# Designing a minibinder for a Pinibacter methyltransferase

Target methyltransferase: MMNDKLSLEIIEFGNTSIKLYVPGYGYVKQKYEESKLNAAGAHFPYWAKIWPAAIGMCNFINAHSSLITGKKVLELAAGLGLPSLLAAAYAAEVCCSDYLQDAIDVIDRSIAINEYNNIYTQLLNWHHLPDSLQADILLMSDVNYDEEEFAVLYKVIERFIAGGTTIILSTPQRLMAKSFIGKLMPWVAHQEEMEINVPEKTFVSIFVLRKKKKDKV

Starting binder, 67 residues: DLEFFRELFRDFLRRYRRRARDDDGDDDKAESYRQFFSYALQFFRSLFRDYLDDDDGDERVVRYRAQ

Modelled complex:
Amino acid sequence: MMNDKLSLEIIEFGNTSIKLYVPGYGYVKQKYEESKLNAAGAHFPYWAKIWPAAIGMCNFINAHSSLITGKKVLELAAGLGLPSLLAAAYAAEVCCSDYLQDAIDVIDRSIAINEYNNIYTQLLNWHHLPDSLQADILLMSDVNYDEEEFAVLYKVIERFIAGGTTIILSTPQRLMAKSFIGKLMPWVAHQEEMEINVPEKTFVSIFVLRKKKKDKV
Amino acid sequence: DLEFFRELFRDFLRRYRRRARDDDGDDDKAESYRQFFSYALQFFRSLFRDYLDDDDGDERVVRYRAQ
Repeated sequence: MMNDKLSLEIIEFGNTSIKLYVPGYGYVKQKYEESKLNAAGAHFPYWAKIWPAAIGMCNFINAHSSLITGKKVLELAAGLGLPSLLAAAYAAEVCCSDYLQDAIDVIDRSIAINEYNNIYTQLLNWHHLPDSLQADILLMSDVNYDEEEFAVLYKVIERFIAGGTTIILSTPQRLMAKSFIGKLMPWVAHQEEMEINVPEKTFVSIFVLRKKKKDKV
Repeated sequence: DLEFFRELFRDFLRRYRRRARDDDGDDDKAESYRQFFSYALQFFRSLFRDYLDDDDGDERVVRYRAQ
């Protein structure tokens, strides 16, 4: 009964329309109260909102859809999964992942109503990724908000880059992440900035990261 | 339910205090933690607004056109 308190939002990017379930107050409260029963303790429900970085990533994907077309796409820490749902319009395959089952459950509802057959969810923790996990494109939206995670996040990025993955990182401009972003600069192949007004003005940076090409003589 | 919001805000403050205990005196770091706090306050306002806009359980369709 409380689990049916999802609102349906229709979000348009150019000519593409995405149907997205978004938890309401009752749903968020119920999941937060349930999480208090876990040994790990309650988790602040950041996963339950559309963040400006996800919108910025979707604007980028829409403008550069050839980067995604026909590719195997992975999203880590997807929250509500909006970038994955858009990517599924172009990609050969999309794995939309989060470490919270609550996020996965809502994403599965959104996948079903868009009637896509090339996108699936997976419960993934970036502290313990399977060795066999690989992708052509890795999407990371608003993942760099906790300094305690920056070291692990860098290792994840390094692993995928070494494996030949192109990473699209979308982030609001945060001064506390400046040093972390600086460490990624050797891999930056493309960078954009955009203004996202949802509901307040937020400046979002998009970084395309990939292995550095070597010149041969 | 105001108790839910108080508990959620307490949990956020606990996390914020851990980050703010870095005493290197870096003004850019302090500003970044204020931006993080402001970001979370936007989430609180949105959630509280949704609580006050008690819908009858019907699905609500919201359209957003990204530019």

The target site includes a helix bearing Tyr25, Val28, Tyr32 and Lys36, loops around Phe44, Trp51, Tyr145 and Leu175, the acidic stretch Asp146 to Glu148, and a strand from Leu8 to Phe13. The binder has two helices and a strand, and its replacements are judged against the current lead, the best design so far.

All structures and binding effects here come from computation, not laboratory measurement.

## Round 1

Evaluate Phe5Leu/Asp54Glu: better binder, worse binder, or equivalent?

Prediction: Better binder. The starting design has no reliable pose. Now Leu5 in helix 1 rests against target Tyr25, and Glu54 in helix 2 grazes target Gly26. Either could be responsible, and both enter the current lead.

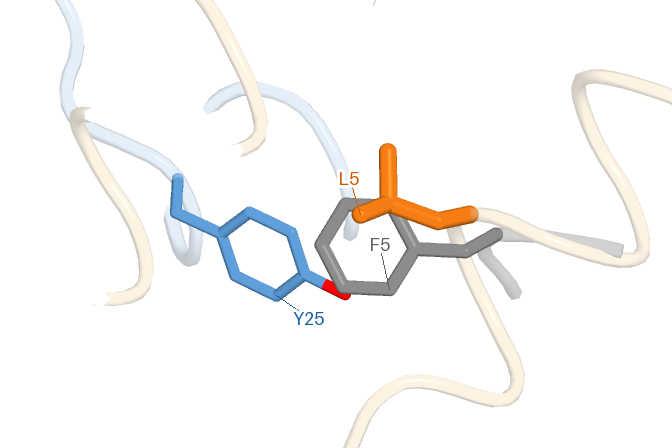
Phe5Leu beside target Tyr25, with the old side chain gray, the new one orange and target residues blue. Only one of the repeated predictions is pictured each time, with dashes for its possible hydrogen bonds; the text goes by what most predictions agree on, which may be fewer bonds.

## Round 2

Predict the outcome of Leu2Ala/Leu5Phe/Arg63Tyr on complex formation.

Prediction: Complex formation is disfavoured. Ala2 loses a light touch on target Tyr25, while Phe5 still packs there. On the strand, Tyr63 leans on target Glu12 but cannot complement its charge. Binder Phe4 and Phe43 lose packing on target Val28 and Tyr46, respectively.

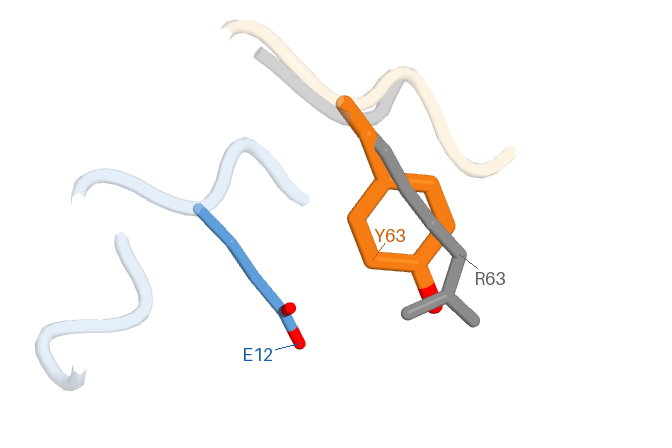
Arg63Tyr beside target Glu12.

## Round 3

What is the expected affinity change for Gln35Glu/Val62Ile/Gln67Asn?

Prediction: None to speak of. In helix 2, Glu35 preserves glutamine's contacts with target Arg174 and Leu175. Ile62 adds a backbone hydrogen bond to target Glu12, and terminal Asn67 gives up only glancing contacts. The current lead stands.

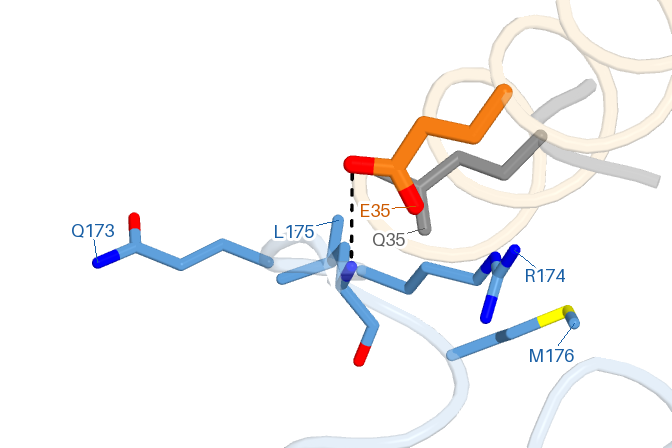
Gln35Glu with target Gln173, Arg174, Leu175 and Met176.

## Round 4

Is Glu31Arg/Tyr39His/Asp50Arg a better binder, a worse one, or equivalent?

Prediction: Better, and all three helix 2 replacements are kept. Arg50 trades packing on target Tyr25 and a salt bridge with target Lys49 for hydrogen bonds to the backbone of target Pro23 and Ala48, which suit its long, donor-rich side chain. His39 stays among target Tyr46, Trp51 and Tyr145 but leaves Arg174, and Arg31 releases target Leu175. Binder Arg19 gains a salt bridge with target Glu148. Credit cannot be divided.

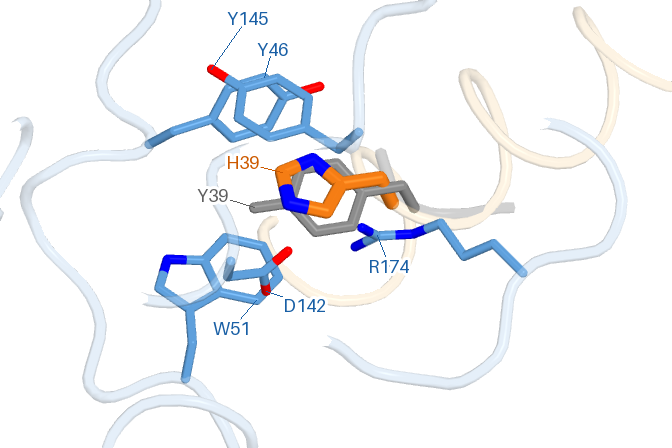
Tyr39His among target Tyr46, Trp51, Asp142, Tyr145 and Arg174.

## Round 5

How does Phe12Asn/Ser46Asp affect complex formation?

Prediction: It is disfavoured. Asn12 in helix 1 still meets target Phe44, and Asp46 in helix 2 adds a salt bridge to target Lys49. Binder Glu7 slips off target Tyr32, but the contacts do not clearly explain the decline.

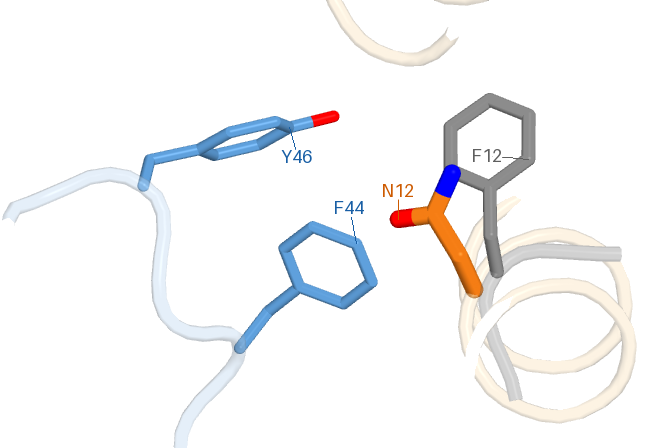
Phe12Asn near target Phe44 and Tyr46.

## Round 6

What is the expected affinity change for Asp23Asn/Phe43Met/Ala66Val?

Prediction: Essentially none. In helix 2, Met43 covers the same target residues as phenylalanine, including Phe44, Pro45 and Trp51, suggesting that a flexible hydrophobic chain also fits. Loop position 23 stays clear of the target, and strand position 66 still only brushes it. Nothing is kept.

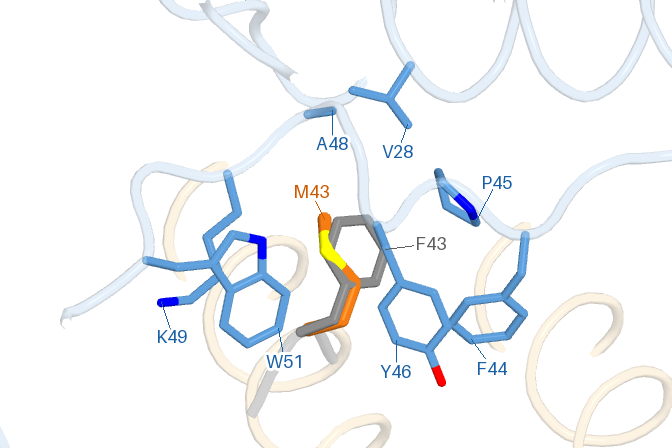
Phe43Met amid target Val28, Phe44, Pro45, Tyr46, Ala48, Lys49 and Trp51.

## Round 7

Evaluate Leu5Tyr/Glu7Lys: better, worse, or equivalent?

Prediction: A worse binder. Tyr5 still packs against target Tyr25 and adds a hydrogen bond through its backbone. Lys7, however, loses glutamate's packing on target Tyr32 and salt bridge with target Lys36. Placing like charges together plausibly hurts.

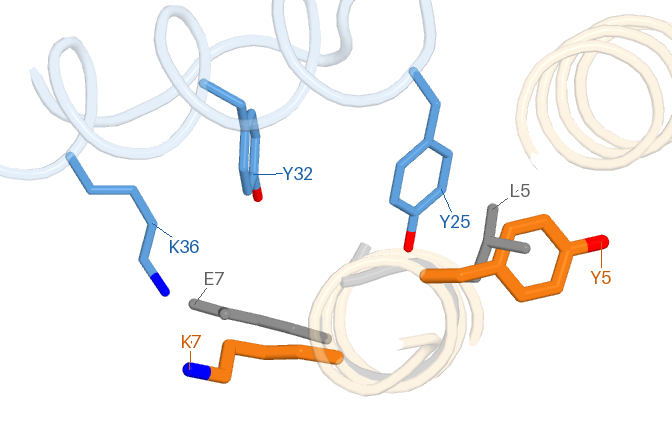
Glu7Lys and Leu5Tyr with target Tyr25, Tyr32 and Lys36.

## Round 8

Predict the outcome of Asp1Val/Arg45His/Gln67Tyr on complex formation.

Prediction: Disfavoured. His45 in helix 2, shorter and mostly neutral, loses arginine's salt bridge with target Glu200. At the termini, Val1 gains packing on target Tyr25 and Tyr67 only skims target Asn59. Binder Phe4, Leu5 and Tyr64 each lose packing, so the cost may be spread widely.

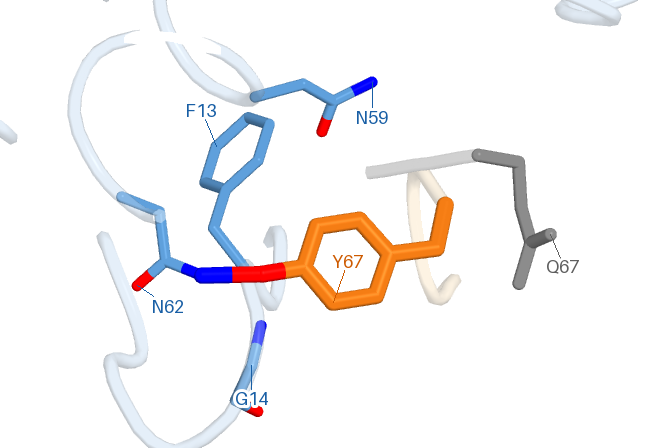
Gln67Tyr near target Phe13, Gly14, Asn59 and Asn62, with the old binder laid onto the new pose.

## Round 9

What is the expected affinity change for Ala40Gly/Phe48Tyr/Glu59Asp?

Prediction: An increase, and all three join the current lead. Loop residue Asp59 exchanges packing on target Leu8 for a salt bridge with target Lys5. In helix 2, Gly40 largely withdraws from target Tyr46, and position 48 remains out of contact. Binder Arg18 pairs with target Glu148, and binder Val62 and Arg63 gain contacts along the target strand, so the benefit may be indirect.

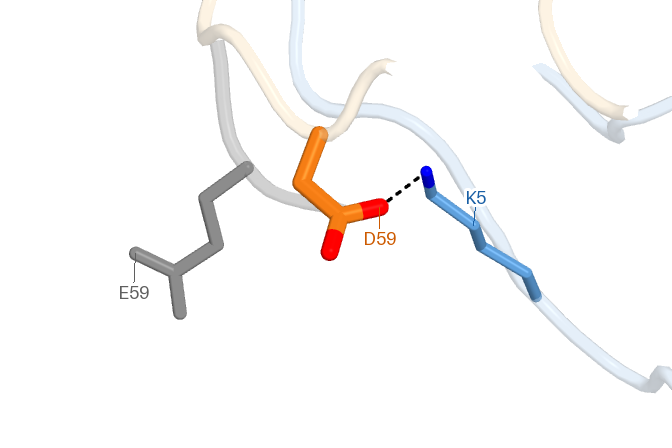
Glu59Asp beside target Lys5, with the old binder laid onto the new pose.

## Round 10

Is Arg50Ser/Arg63Leu/Ala66Ser a better binder, a worse one, or equivalent?

Prediction: Worse. Short Ser50 bonds to the backbone of target Tyr25 in place of Pro23 and Ala48. Leu63 forfeits a salt bridge with target Glu12, while Ser66 gains a backbone bond there but leaves target Ile55. The two lost arginines are plausible causes.

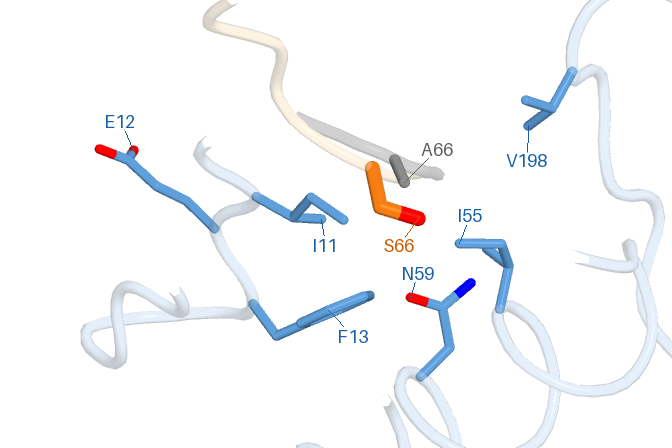
Ala66Ser with target Ile11, Glu12, Phe13, Ile55, Asn59 and Val198.

## Round 11

How does Arg21Glu/Gln35Glu affect complex formation?

Prediction: It is disfavoured. Glu35 shifts its hydrogen bonding from the backbone of target Arg174 to Leu175 and Met176. Position 21 in helix 1 makes no lasting contact either way, but nearby binder Arg18 loses target Glu148. The charge reversal may weaken attraction to this acidic patch.

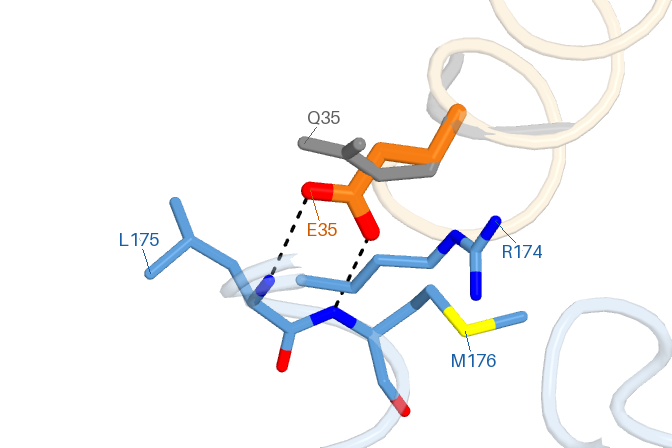
Gln35Glu with target Arg174, Leu175 and Met176.

## Round 12

What is the expected affinity change for Leu8Val/Gln42Asn/Leu47Ile?

Prediction: A large decrease, with no reliable pose left. In the current lead, Leu8 in helix 1 packs against target Tyr32, Phe44 and Pro45. In helix 2, Gln42 lies on target Trp51, and Leu47 on target Tyr25 and Val28. Shorter or beta-branched side chains probably fit these surfaces poorly, though no single replacement is isolated.

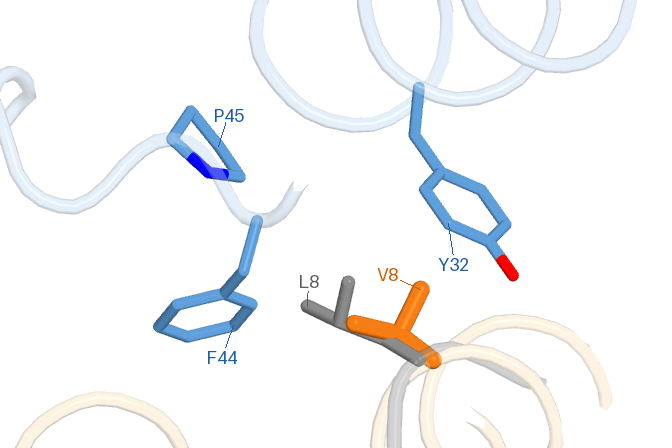
Leu8Val with target Tyr32, Phe44 and Pro45.

## Round 13

Evaluate Arg15Gln/Arg19Tyr/Asp59Leu: better, worse, or equivalent?

Prediction: A worse binder. In helix 1, Gln15 loses the hydrogen bond to target Ala42's backbone and most contact with target Phe44. Tyr19 gives up salt bridges with target Asp146 and Glu148, and Leu59 the one with target Lys5. Neutral side chains cannot replace these ion pairs.

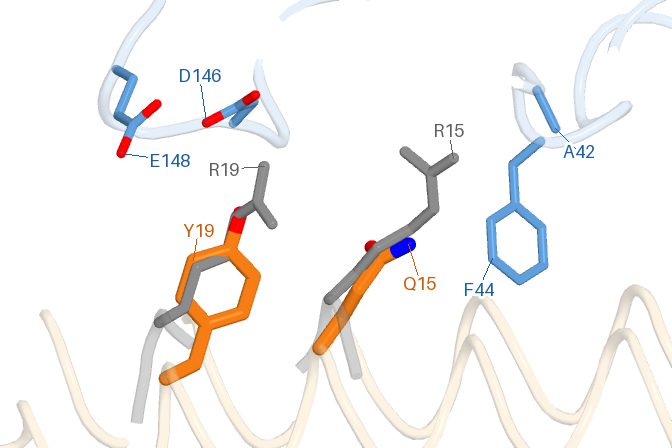
Arg19Tyr and Arg15Gln with target Ala42, Phe44, Asp146 and Glu148.

## Round 14

Predict the outcome of Asp27Glu/Gln35Glu on complex formation.

Prediction: Essentially unaffected, so the current lead stands. Position 27 in helix 2 remains off the interface, and Glu35 again bonds to the backbone of target Leu175 and Met176. Its apparent neutrality points to Arg21Glu as the likelier cost in round 11.

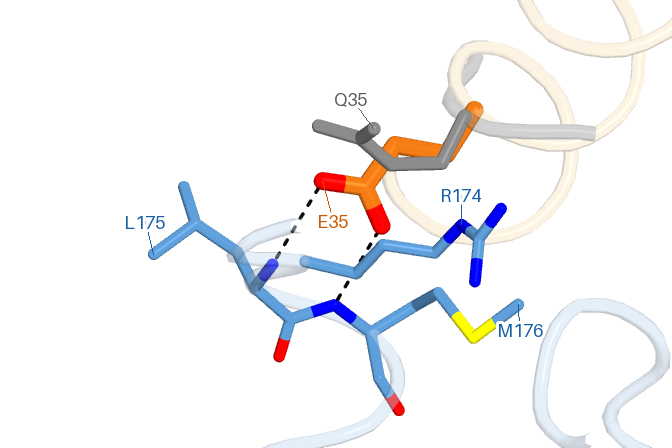
Gln35Glu beside target Arg174, Leu175 and Met176.

## Round 15

What is the expected affinity change for Glu7Val/Arg15Val/Arg45Met?

Prediction: A decrease. Val7 removes a like-charge approach to target Glu33, but also the salt bridge with target Lys36. Val15 still touches target Phe44 but cannot bond to Ala42, and Met45 loses target Glu200. A new bridge from binder Asp11 to target Lys36 apparently does not compensate.

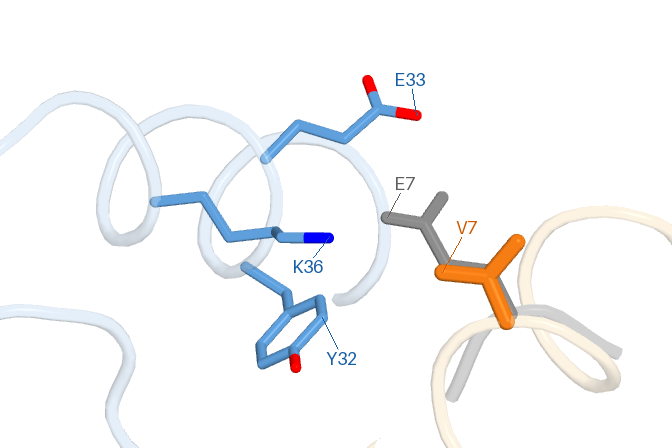
Glu7Val near target Tyr32, Glu33 and Lys36.

## Round 16

Is Arg15Met/Arg31Lys/Gly40Glu a better binder, a worse one, or equivalent?

Prediction: Worse. Met15 holds neither target Ala42 nor Phe44, and binder Arg19 loses its bridge to target Glu148. Lys31 stays marginal, while Glu40 gains packing on target Tyr46. Arginine's combination of reach and hydrogen bonding seems hard to replace at 15, though it is never changed alone.

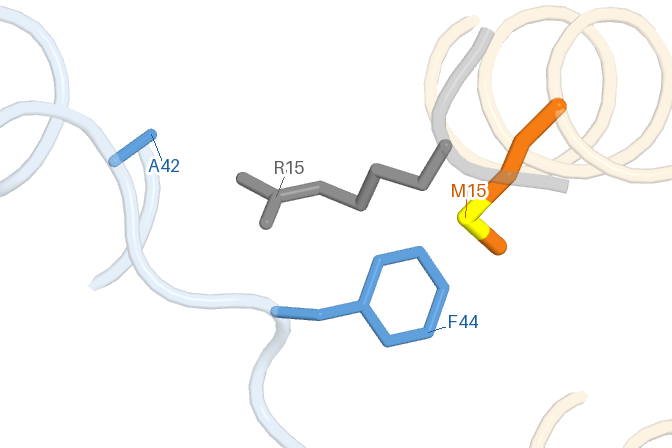
Arg15Met near target Ala42 and Phe44.

## Round 17

How does Arg18Glu/Arg19Gln affect complex formation?

Prediction: It is disfavoured. Both positions lose their salt bridges with target Glu148, position 19 also loses its bridge to target Asp146, and binder Arg15 releases target Ala42. This fairly direct test suggests that the acidic patch needs positive charge opposite it.

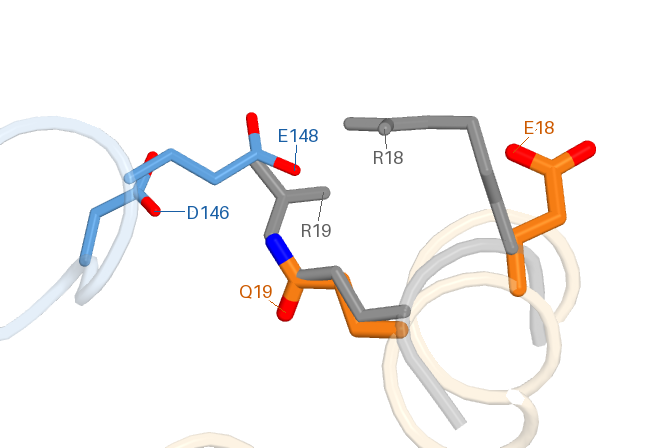
Arg19Gln and Arg18Glu with target Asp146 and Glu148.

## Round 18

What is the expected affinity change for Phe12Asn/Asp55Lys?

Prediction: An increase, and both are kept. Asn12 maintains contact with target Phe44, and Lys55 in helix 2 just reaches target Met2. Binder Asp11, Ser32 and Phe36 gain packing on target Phe44, Glu147 and Tyr145, respectively, while a few other contacts lapse. Phe12Asn also appears in the decline of round 5, so its partner replacement or the changed background probably matters.

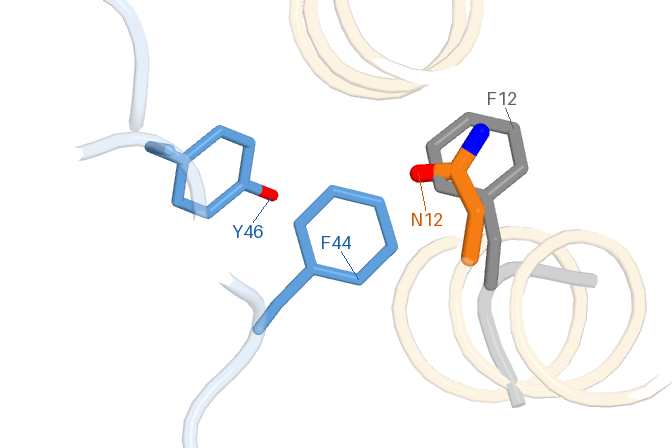
Phe12Asn beside target Phe44 and Tyr46.

## What this target wants from a binder

The round 18 design is the best overall, with a confidently modelled interface and far better predicted binding than the start.

Final binder: DLEFLRELFRDNLRRYRRRARDDDGDDDKARSYRQFFSHGLQFFRSLYRRYLDEKDGDDRVVRYRAQ

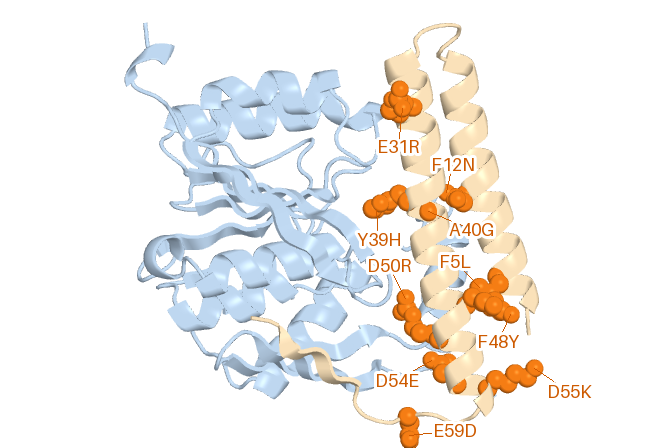
The whole final complex, with the target pale blue, the binder pale orange and side chains that differ from the start as orange spheres.

The predictions favour a largely hydrophobic centre. Binder Phe4, Leu5, Leu8 and Leu47 cover the target surface around Tyr25, Val28, Tyr32 and Phe44. Binder His39, Gln42 and Phe43 surround target Trp51, with methionine apparently tolerated at 43 and glutamate at nearby 35.

Around this centre, they favour matched charges: binder Glu7 opposite target Lys36, Arg18 and Arg19 opposite the target's acidic patch, and Arg63 and Arg65 opposite target Glu12. Long polar side chains at binder positions 15, 50 and 54 reach the target backbone, while binder residues 62, 64 and 66 pair with the target strand.

They discourage shortening or branching positions 8, 42 and 47 together. Designs that replace the arginines at 15, 18, 19, 45, 50 or 63, remove the acid at 7, or put an aromatic ring back at 5 are also predicted to bind less well. Because replacements always come in groups, each single-position preference remains an inference.